# Mutations in a minibinder against a 5'-nucleotidase

The target was a 5'-nucleotidase, an enzyme that removes phosphate from nucleotides. Its site combined helical residues, including Trp66, Asn70, Lys77, Val113 and Phe114, with a loop running from Ile131 to Thr139. A 70-residue minibinder met this surface with two helices. All structures and outcomes were computed, so experiments might show different effects on binding.

Target sequence: MHYQNILFDLDGTLTDPREGITRSIQYALAQLGIDEPDLRQLEHFIGPPLLQCFMSSYDFDEARAWEAVNHYRARFKDVGLYENRVFEGVGELLELLGGQGRTLYIATSKPTVFAAEIARHFDFARHFKVIYGSELDGTRTNKVELIEHLLACEGLDPTRTLMIGDRKHDLIGAHRNGLRAAGVGYGFGSREELMAENPAHYFASLGELREAFAAG

Starting binder: SEEQKIYKEYLKKMREAMEKFKEAVGKIKSQEAQVEFEMELFDEYMEAKNPEELEEFAEKIEEKVEEYLQ

Modelled complex:
């Protein structure tokens, strides 16, 4: 693997945020008078920009969608952030990559303030040079814009940089910026969704991802 | 409706406050300090329920950012 720089998505790639995200969405919907008792119906919110998900899934206009986002964040900041877990083997993977002299970044649609707290709380922040997320006003929730910003700020060579993610927007964002991408099958995106974007790599498991980099 | 009008005014003021917030964050040099500033002001933002309180929040941003420029 010739990549000097590795960009990781957070949700569904490093962490399983299902409980925190779906419960906080359920809470937000309840504040707006909408009862959704089956959290599995809310899992499609994991990955894409939150505002857009409210608008498309519930036919909210922008004002009502922001109201939903604000209710979501009220629970997410104090509770949902911590209803999360690191995927088994992530620690070993990050130590391997750092030990190979690679520079690691997080590139997430999640607001930077929440991503940074998650990385601190679950004790994996130290592996990353910088965490790049969105701003609370929705700026850079789009992966194309986020990765463009990251590359400019860090002065990275796109040809030596890999984006690793579990959803199609990770792969789209990478390819639009001249990066190669790896899709991971252990997150929330389907194999079909990821393979449709023609990734340079596909890893069905975190073990496969680690083995690929262990070989050099 | 009257409810829609109220939400549109709230949304306008929210966008204005967020622009000031984003500008203030940009003056802070380290990501760690930016995150600390954002977390501290997030509760103030969430407590602003109407256009007037959002204007008060926007004024607090300018005051608070000075503590992070020292």
């Amino acid at each position: 693997m010739h990549y000097q720089n590795i960009l990781f998505d957070l949700d569904g790639t490093l962490t399983d945020p299902r409980e925190g995200i779906t419960r906080s969405i359920q809470y937000a919907l309840a504040q707006l008078g909408i009862d959704e008792p089956d959290l599995r119906q809310l899992e499609h919110f994991i990955g894409p920009p939150l505002l857009q998900c409210f608008m498309s899934s519930y036919d909210f206009d922008e004002a009502r969608a922001w109201e939903a986002v604000n209710h979501y964040r009220a629970r997410f900041k104090d509770v949902g952030l911590y209803e999360n877990r690191v995927f088994e083997g992530v620690g070993e993977l990050l130590e391997l990559l750092g030990g190979q002299g690679r520079t690691l970044y997080i590139a997430t649609s999640k607001p930077t303030v929440f991503a940074a707290e998650i990385a601190r709380h679950f004790d994996f922040a130290r592996h990353f040079k910088v965490i790049y997320g969105s701003e609370l006003d929705g700026t850079r929730t789009n992966k194309v814009e986020l990765i463009e910003h990251l590359l400019a700020c860090e002065g990275l060579d796109p040809t030596r940089t890999l984006m690793i993610g579990d959803r199609k927007h990770d792969l789209i964002g990478a390819h639009r910026n001249g990066l190669r991408a790896a899709g991971v099958g252990y997150g929330f995106g389907s194999r079909e969704e990821l393979m449709a974007e023609n990734p340079a790599h596909y890893f069905a498991s975190l073990g496969e991802l680690r083995e690929a980099f262990a070989a050099g | 409706s009257e409810e829609q009008k109220i939400y549109k005014e709230y949304l306008k003021k929210m966008r204005e406050a967020m622009e000031k917030f984003k500008e203030a964050v940009g003056k802070i040099k380290s990501q760690e300090a930016q995150v600390e500033f954002e977390m501290e002001l997030f509760d103030e933002y969430m407590e602003a329920k109407n256009p007037e309180e959002l204007e008060e929040f926007a004024e607090k941003i300018e005051e608070k950012v000075e503590e992070y420029l020292q």

## M46F

Binder Met46, in the second helix, lay against target Asn70 and Ala74. With phenylalanine there, the prediction was essentially unchanged. The ring reached target Arg73, Ala74 and Lys77 without a net benefit, and the starting design was retained.

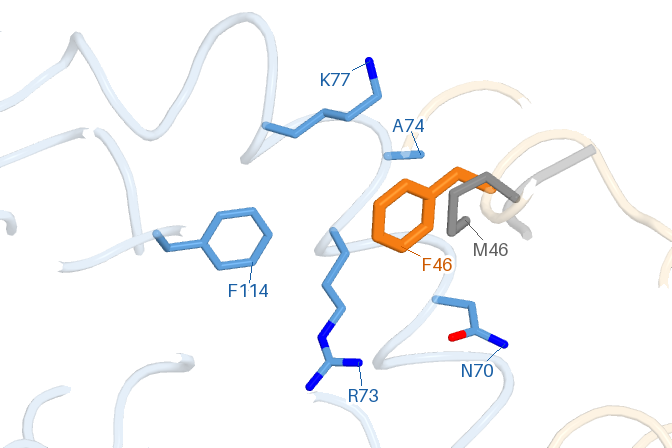
M46F near target Asn70, Arg73, Ala74 and Lys77, with the old side chain gray, the new one orange and target residues blue. Here and below, any dashes link polar atoms that lie close in one sampled model; the text follows the consensus of the predictions, so the two can differ.

## F42W

Binder Phe42 sat among target Arg73, Lys77, Phe114 and Leu136. Tryptophan made a poorer predicted binder that could not be placed reliably. Its larger ring may not fit this space.

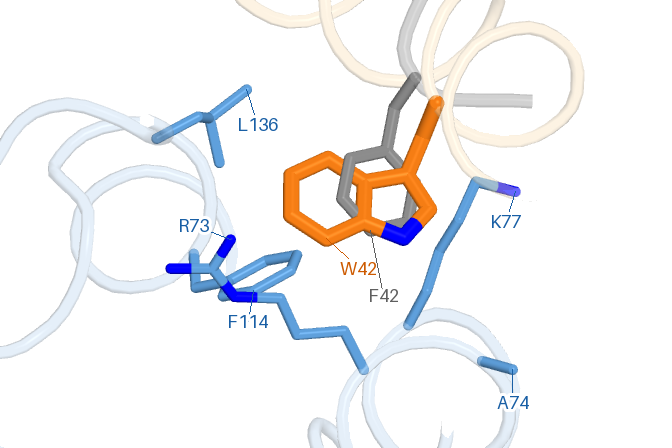
F42W beside target Arg73, Lys77, Phe114 and Leu136.

## Q31L, D43Q and M46N

Binder Gln31 hydrogen-bonded to the backbone of target Ile131, Asp43 formed a salt bridge with target Lys77, and Met46 touched target Asn70 and Ala74. The triple mutant underperformed in silico, and its position was uncertain. Losing the hydrogen bond, the charge pair or the nonpolar contact could each have contributed.

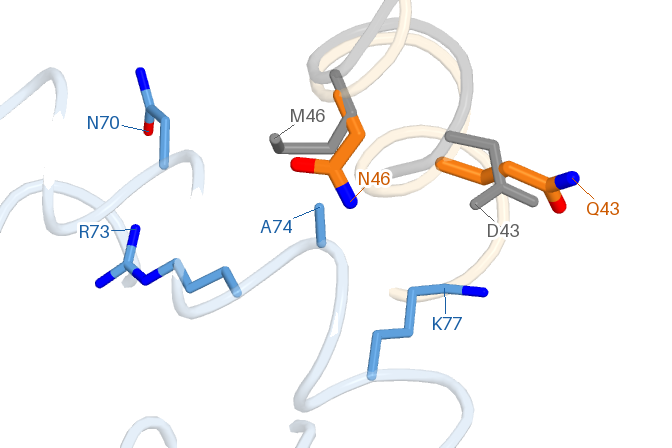
M46N and D43Q, laid onto the earlier pose, near target Asn70, Ala74 and Lys77.

## Q31R, E38Y and F42K

This candidate replaced binder Gln31, bonded to target Ile131; Glu38, resting on target Val113; and Phe42, beside target Phe114 and Leu136. It came out behind in the prediction, with no dependable binding mode. Lysine among nonpolar and positive neighbors was a plausible liability, although the mutations were not separated.

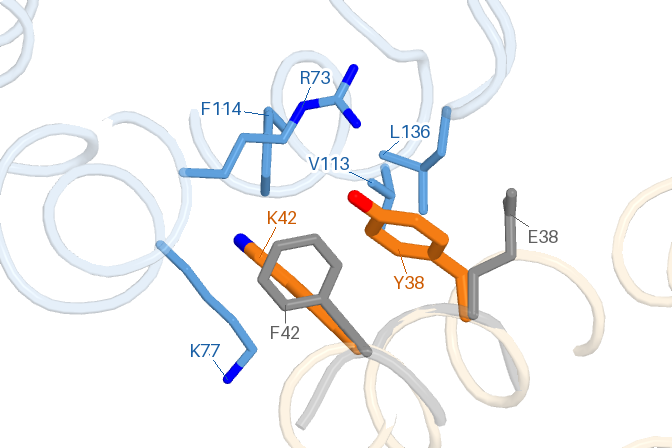
F42K and E38Y, laid onto the earlier pose, near target Lys77, Val113, Phe114 and Leu136.

## F42A

Alanine removed the binder ring that contacted target Arg73, Lys77, Phe114 and Leu136. The modelled interface deteriorated and its geometry became uncertain, probably because a methyl group could not fill the vacated space.

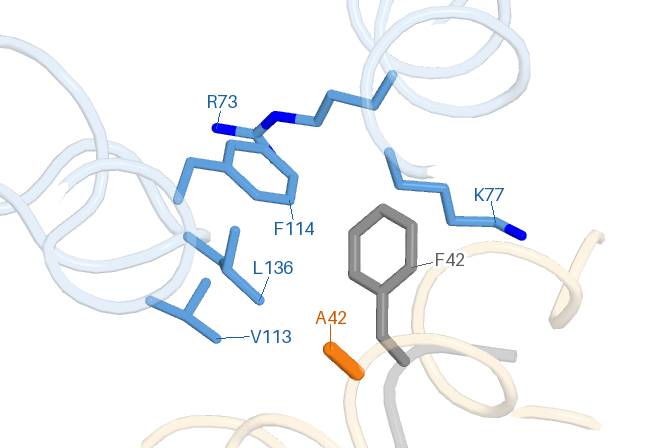
F42A beside target Arg73, Lys77, Phe114 and Leu136.

## E38Q

Binder Glu38, which rested on target Val113, became a neutral amide of similar size. The candidate was a better predicted binder and became the best design so far. Gln38 kept the contact, and binder Tyr45 reached target Leu136, although the salt bridge from binder Arg15 to target Glu62 was lost. Removing a charge beside a nonpolar residue probably helped.

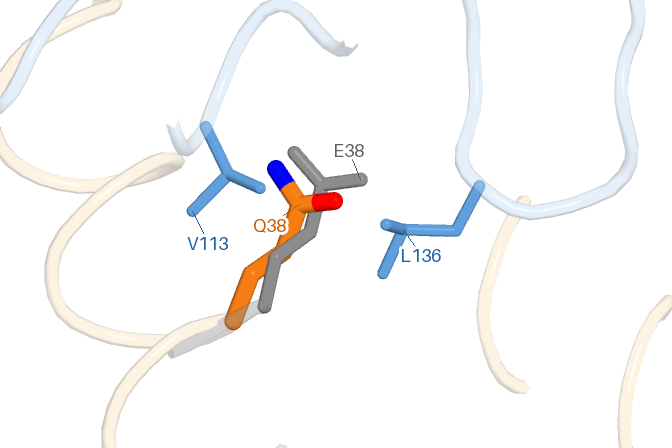
E38Q near target Val113 and Leu136.

## Q38D

Aspartate replaced binder Gln38 at its contact with target Val113. This candidate fell far behind in the prediction and had no reliable placement. The mutation restored the negative charge on a shorter side chain, both likely drawbacks beside valine.

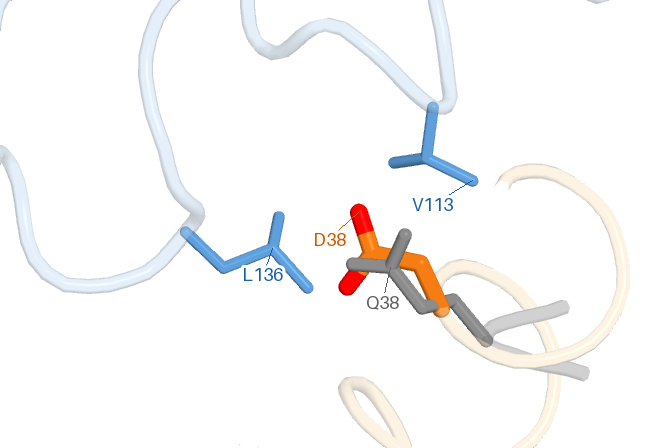
Q38D, laid onto the earlier pose, near target Val113 and Leu136.

## M46F with Gln38 present

In the best design so far, binder Met46 touched target Asn70 and Arg73. Phenylalanine improved the modelled interface and was carried forward. Its ring kept both contacts and added target Ala74 and Lys77, while binder Phe42 reached target Val113. Broader coverage may have helped, but the contacts did not explain why the same mutation had been neutral earlier.

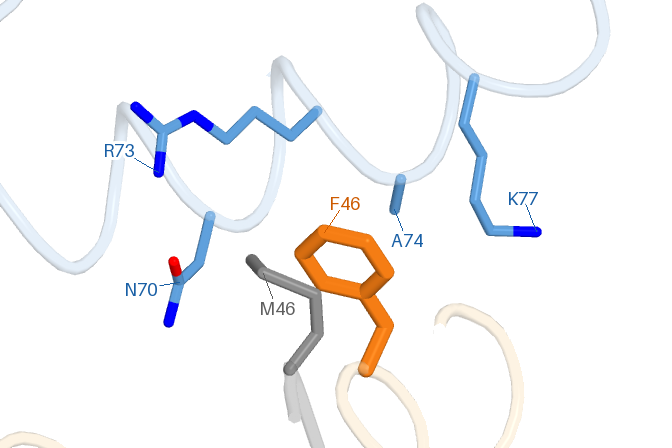
M46F against target Asn70, Arg73, Ala74 and Lys77.

## Y45Q

Binder Tyr45 only grazed target Asn70. Its replacement by glutamine gave a much poorer predicted binder with an unresolved position. So light a contact did not account for the loss; the ring may have supported neighboring binder side chains.

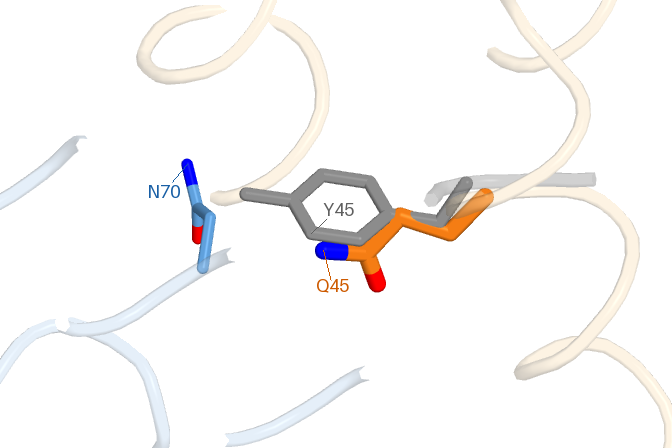
Y45Q near target Asn70.

## F42A with Gln38 and Phe46 present

Binder Phe42 now contacted target Lys77, Val113, Phe114 and Leu136. Alanine underperformed in silico here too, retaining only Lys77. Binder Phe46 picked up target Phe114 and Leu136, apparently an incomplete substitute for the missing ring.

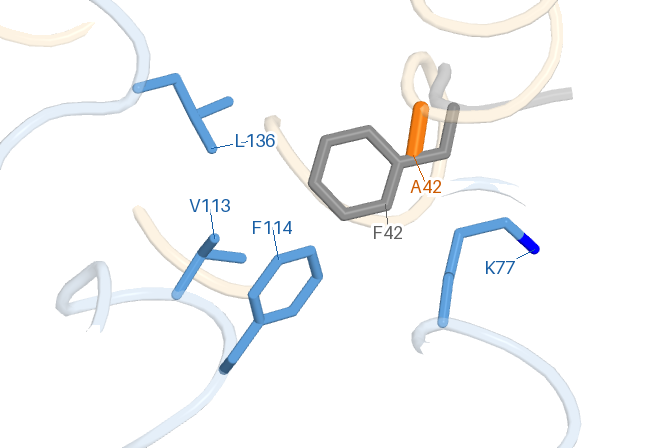
F42A among target Lys77, Val113, Phe114 and Leu136.

## E19S, F42Y and D43E

Binder Glu19 lay near the like-charged target Asp137, Phe42 occupied the patch around target Phe114, and Asp43 paired with target Lys77 close to Asp78. Mutating them together caused the modelled interface to deteriorate sharply, leaving the arrangement in doubt. A hydroxyl in the nonpolar patch or a longer acid could have been responsible, but no mutation was isolated.

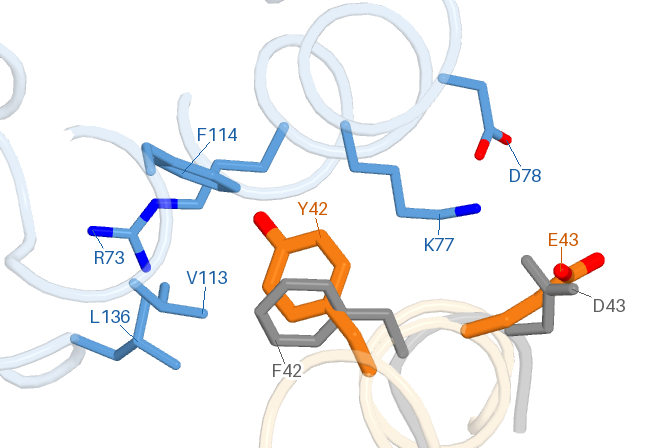
F42Y and D43E near target Lys77, Asp78, Phe114 and Leu136.

## F42R

Arginine replaced the binder ring lying among target Lys77, Val113, Phe114 and Leu136. The candidate underperformed badly in silico and could not be positioned with confidence. A positive charge probably suited neither the nonpolar residues nor the lysine.

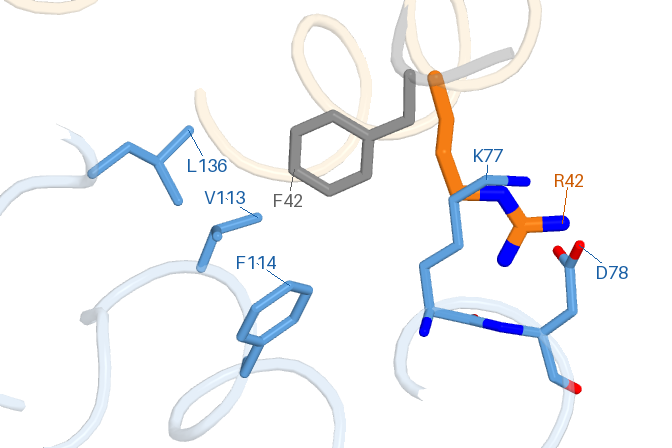
F42R, laid onto the earlier pose, near target Lys77, Val113, Phe114 and Leu136.

## Q38R

Binder Gln38, against target Val113, was exchanged for a longer, positive residue. The result was a poorer predicted binder. In a shifted pose, Arg38 touched target Thr112 and formed a salt bridge with Glu135, but also approached target Arg140. Binder Gln31 lost its bond to target Ile131. Repulsion and displacement may have outweighed the new charge pair.

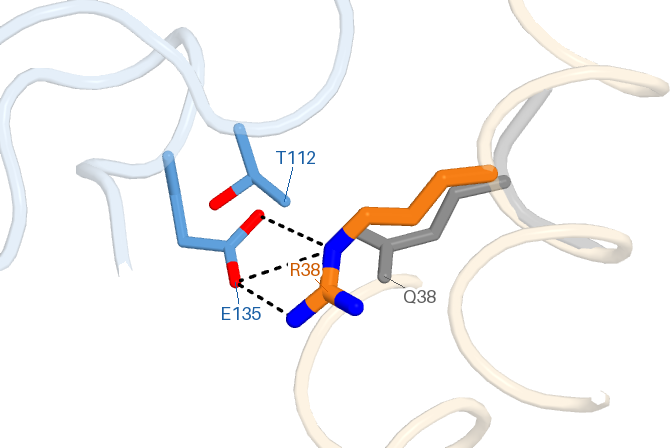
Q38R near target Thr112 and Glu135, with the old binder laid onto the new pose.

## M18L

Binder Met18, in the first helix, contacted target Trp66 and Asp137. Leucine came out far ahead in the prediction and was adopted. It kept those contacts and added target Leu136, while binder Arg15 settled against Trp66. The branched, less flexible side chain probably fitted better between the target's helix and loop.

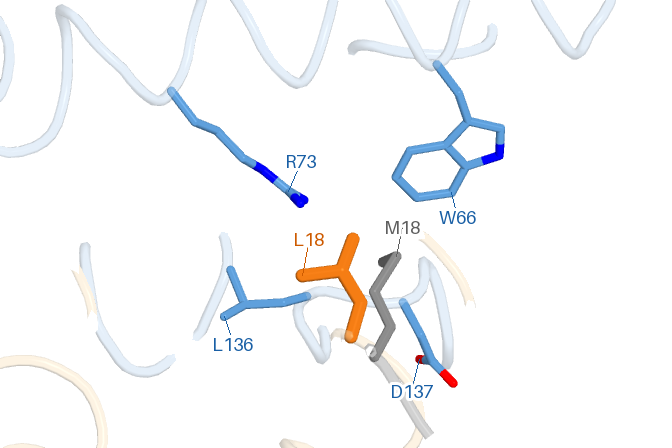
M18L among target Trp66, Leu136 and Asp137.

## V35T

Binder Val35 made nonpolar contact with target Val113 and Ala116. With threonine, the modelled interface deteriorated. The new residue only brushed target Thr112, Ala116 and Ile131, suggesting that a hydroxyl was a poor substitute for a methyl group here.

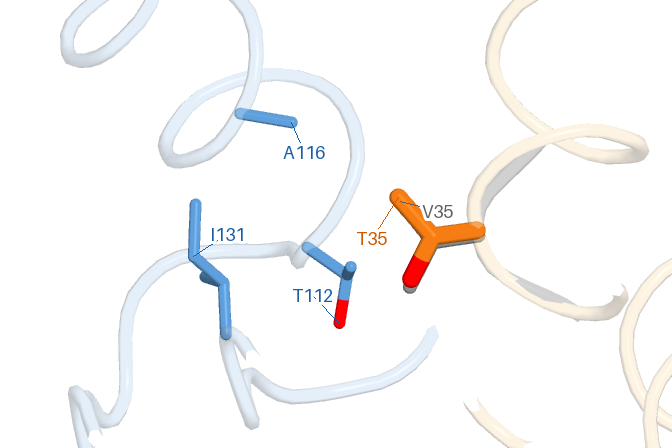
V35T near target Thr112, Ala116 and Ile131, with the old binder laid onto the new pose.

## L18Q, K22R and Q31R

Binder Leu18 touched target Trp66, Leu136 and Asp137. Binder Lys22 lay along target Glu135 and bonded to Asp137 and Thr139, while binder Gln31 bonded to the target Ile131 backbone. The triple mutant outperformed the best design so far in silico, and all three mutations were kept.

The pose shifted. Gln18 lost Trp66, and Arg22 preserved the lysine's interactions. Arg31 kept the backbone bond, added a hydrogen bond to target Thr112 and lay against target Val130 and Tyr132. Binder Glu32 also paired with target Lys129. A more extensive hold on the loop may explain the gain, which could not be assigned to any one mutation.

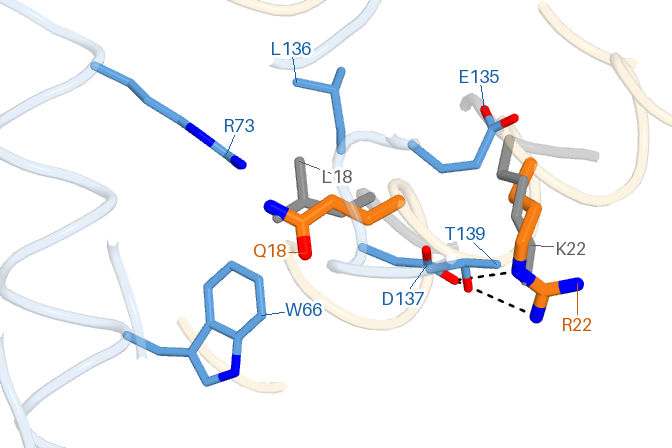
K22R and L18Q near target Trp66, Glu135, Leu136, Asp137 and Thr139.

## F46E

Binder Phe46 now rested on target Lys77 and Phe114. Glutamate made a far poorer predicted binder, with no trustworthy placement. Any attraction to the lysine apparently failed to compensate for losing the nonpolar ring.

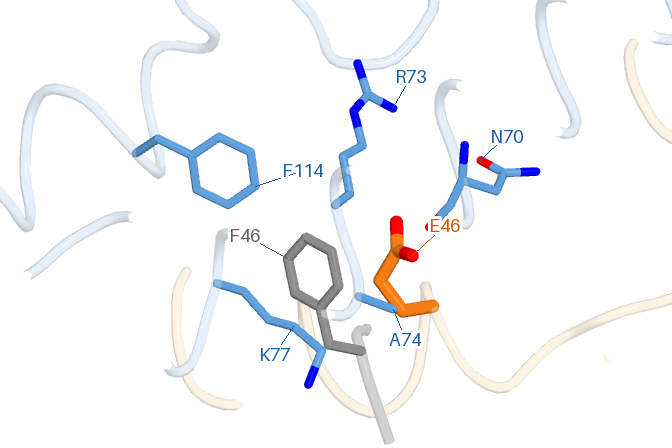
F46E near target Arg73, Lys77 and Phe114.

## Final design

The best design overall carried M18Q, K22R, Q31R, E38Q and M46F. It was a far better predicted binder than the start, and its interface was modelled with confidence.

Final binder: SEEQKIYKEYLKKMREAQEKFREAVGKIKSREAQVEFQMELFDEYFEAKNPEELEEFAEKIEEKVEEYLQ

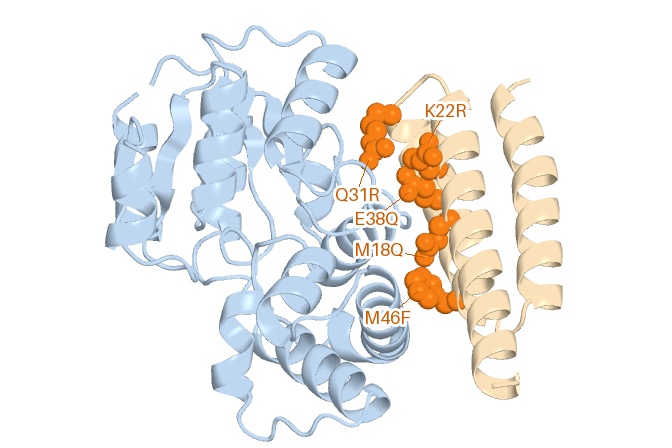
The final complex, with the target pale blue, the binder pale orange and side chains that differ from the start as orange spheres.

## What the predictions favor

The predictions favored phenylalanine at binder position 42, against target Lys77, Val113 and Phe114; smaller, larger and positively charged replacements all fell behind. Around it they favored Phe46, Tyr45 and Val35, where polar substitutions were unfavorable. Beside target Val113, neutral Gln38 was preferred to acidic residues or arginine.

Along the target loop, leucine at binder position 18 clearly outperformed methionine in silico. Gln18 was supported only in combination with Arg22, which engaged target Asp137 and Thr139, and Arg31, which bonded to target Thr112 and Ile131. Binder Asp43 retained its salt bridge to target Lys77 but was never mutated alone. Overall, the predictions favored a nonpolar, aromatic center free of added charge, with hydrogen bonds and charge pairs at its edges.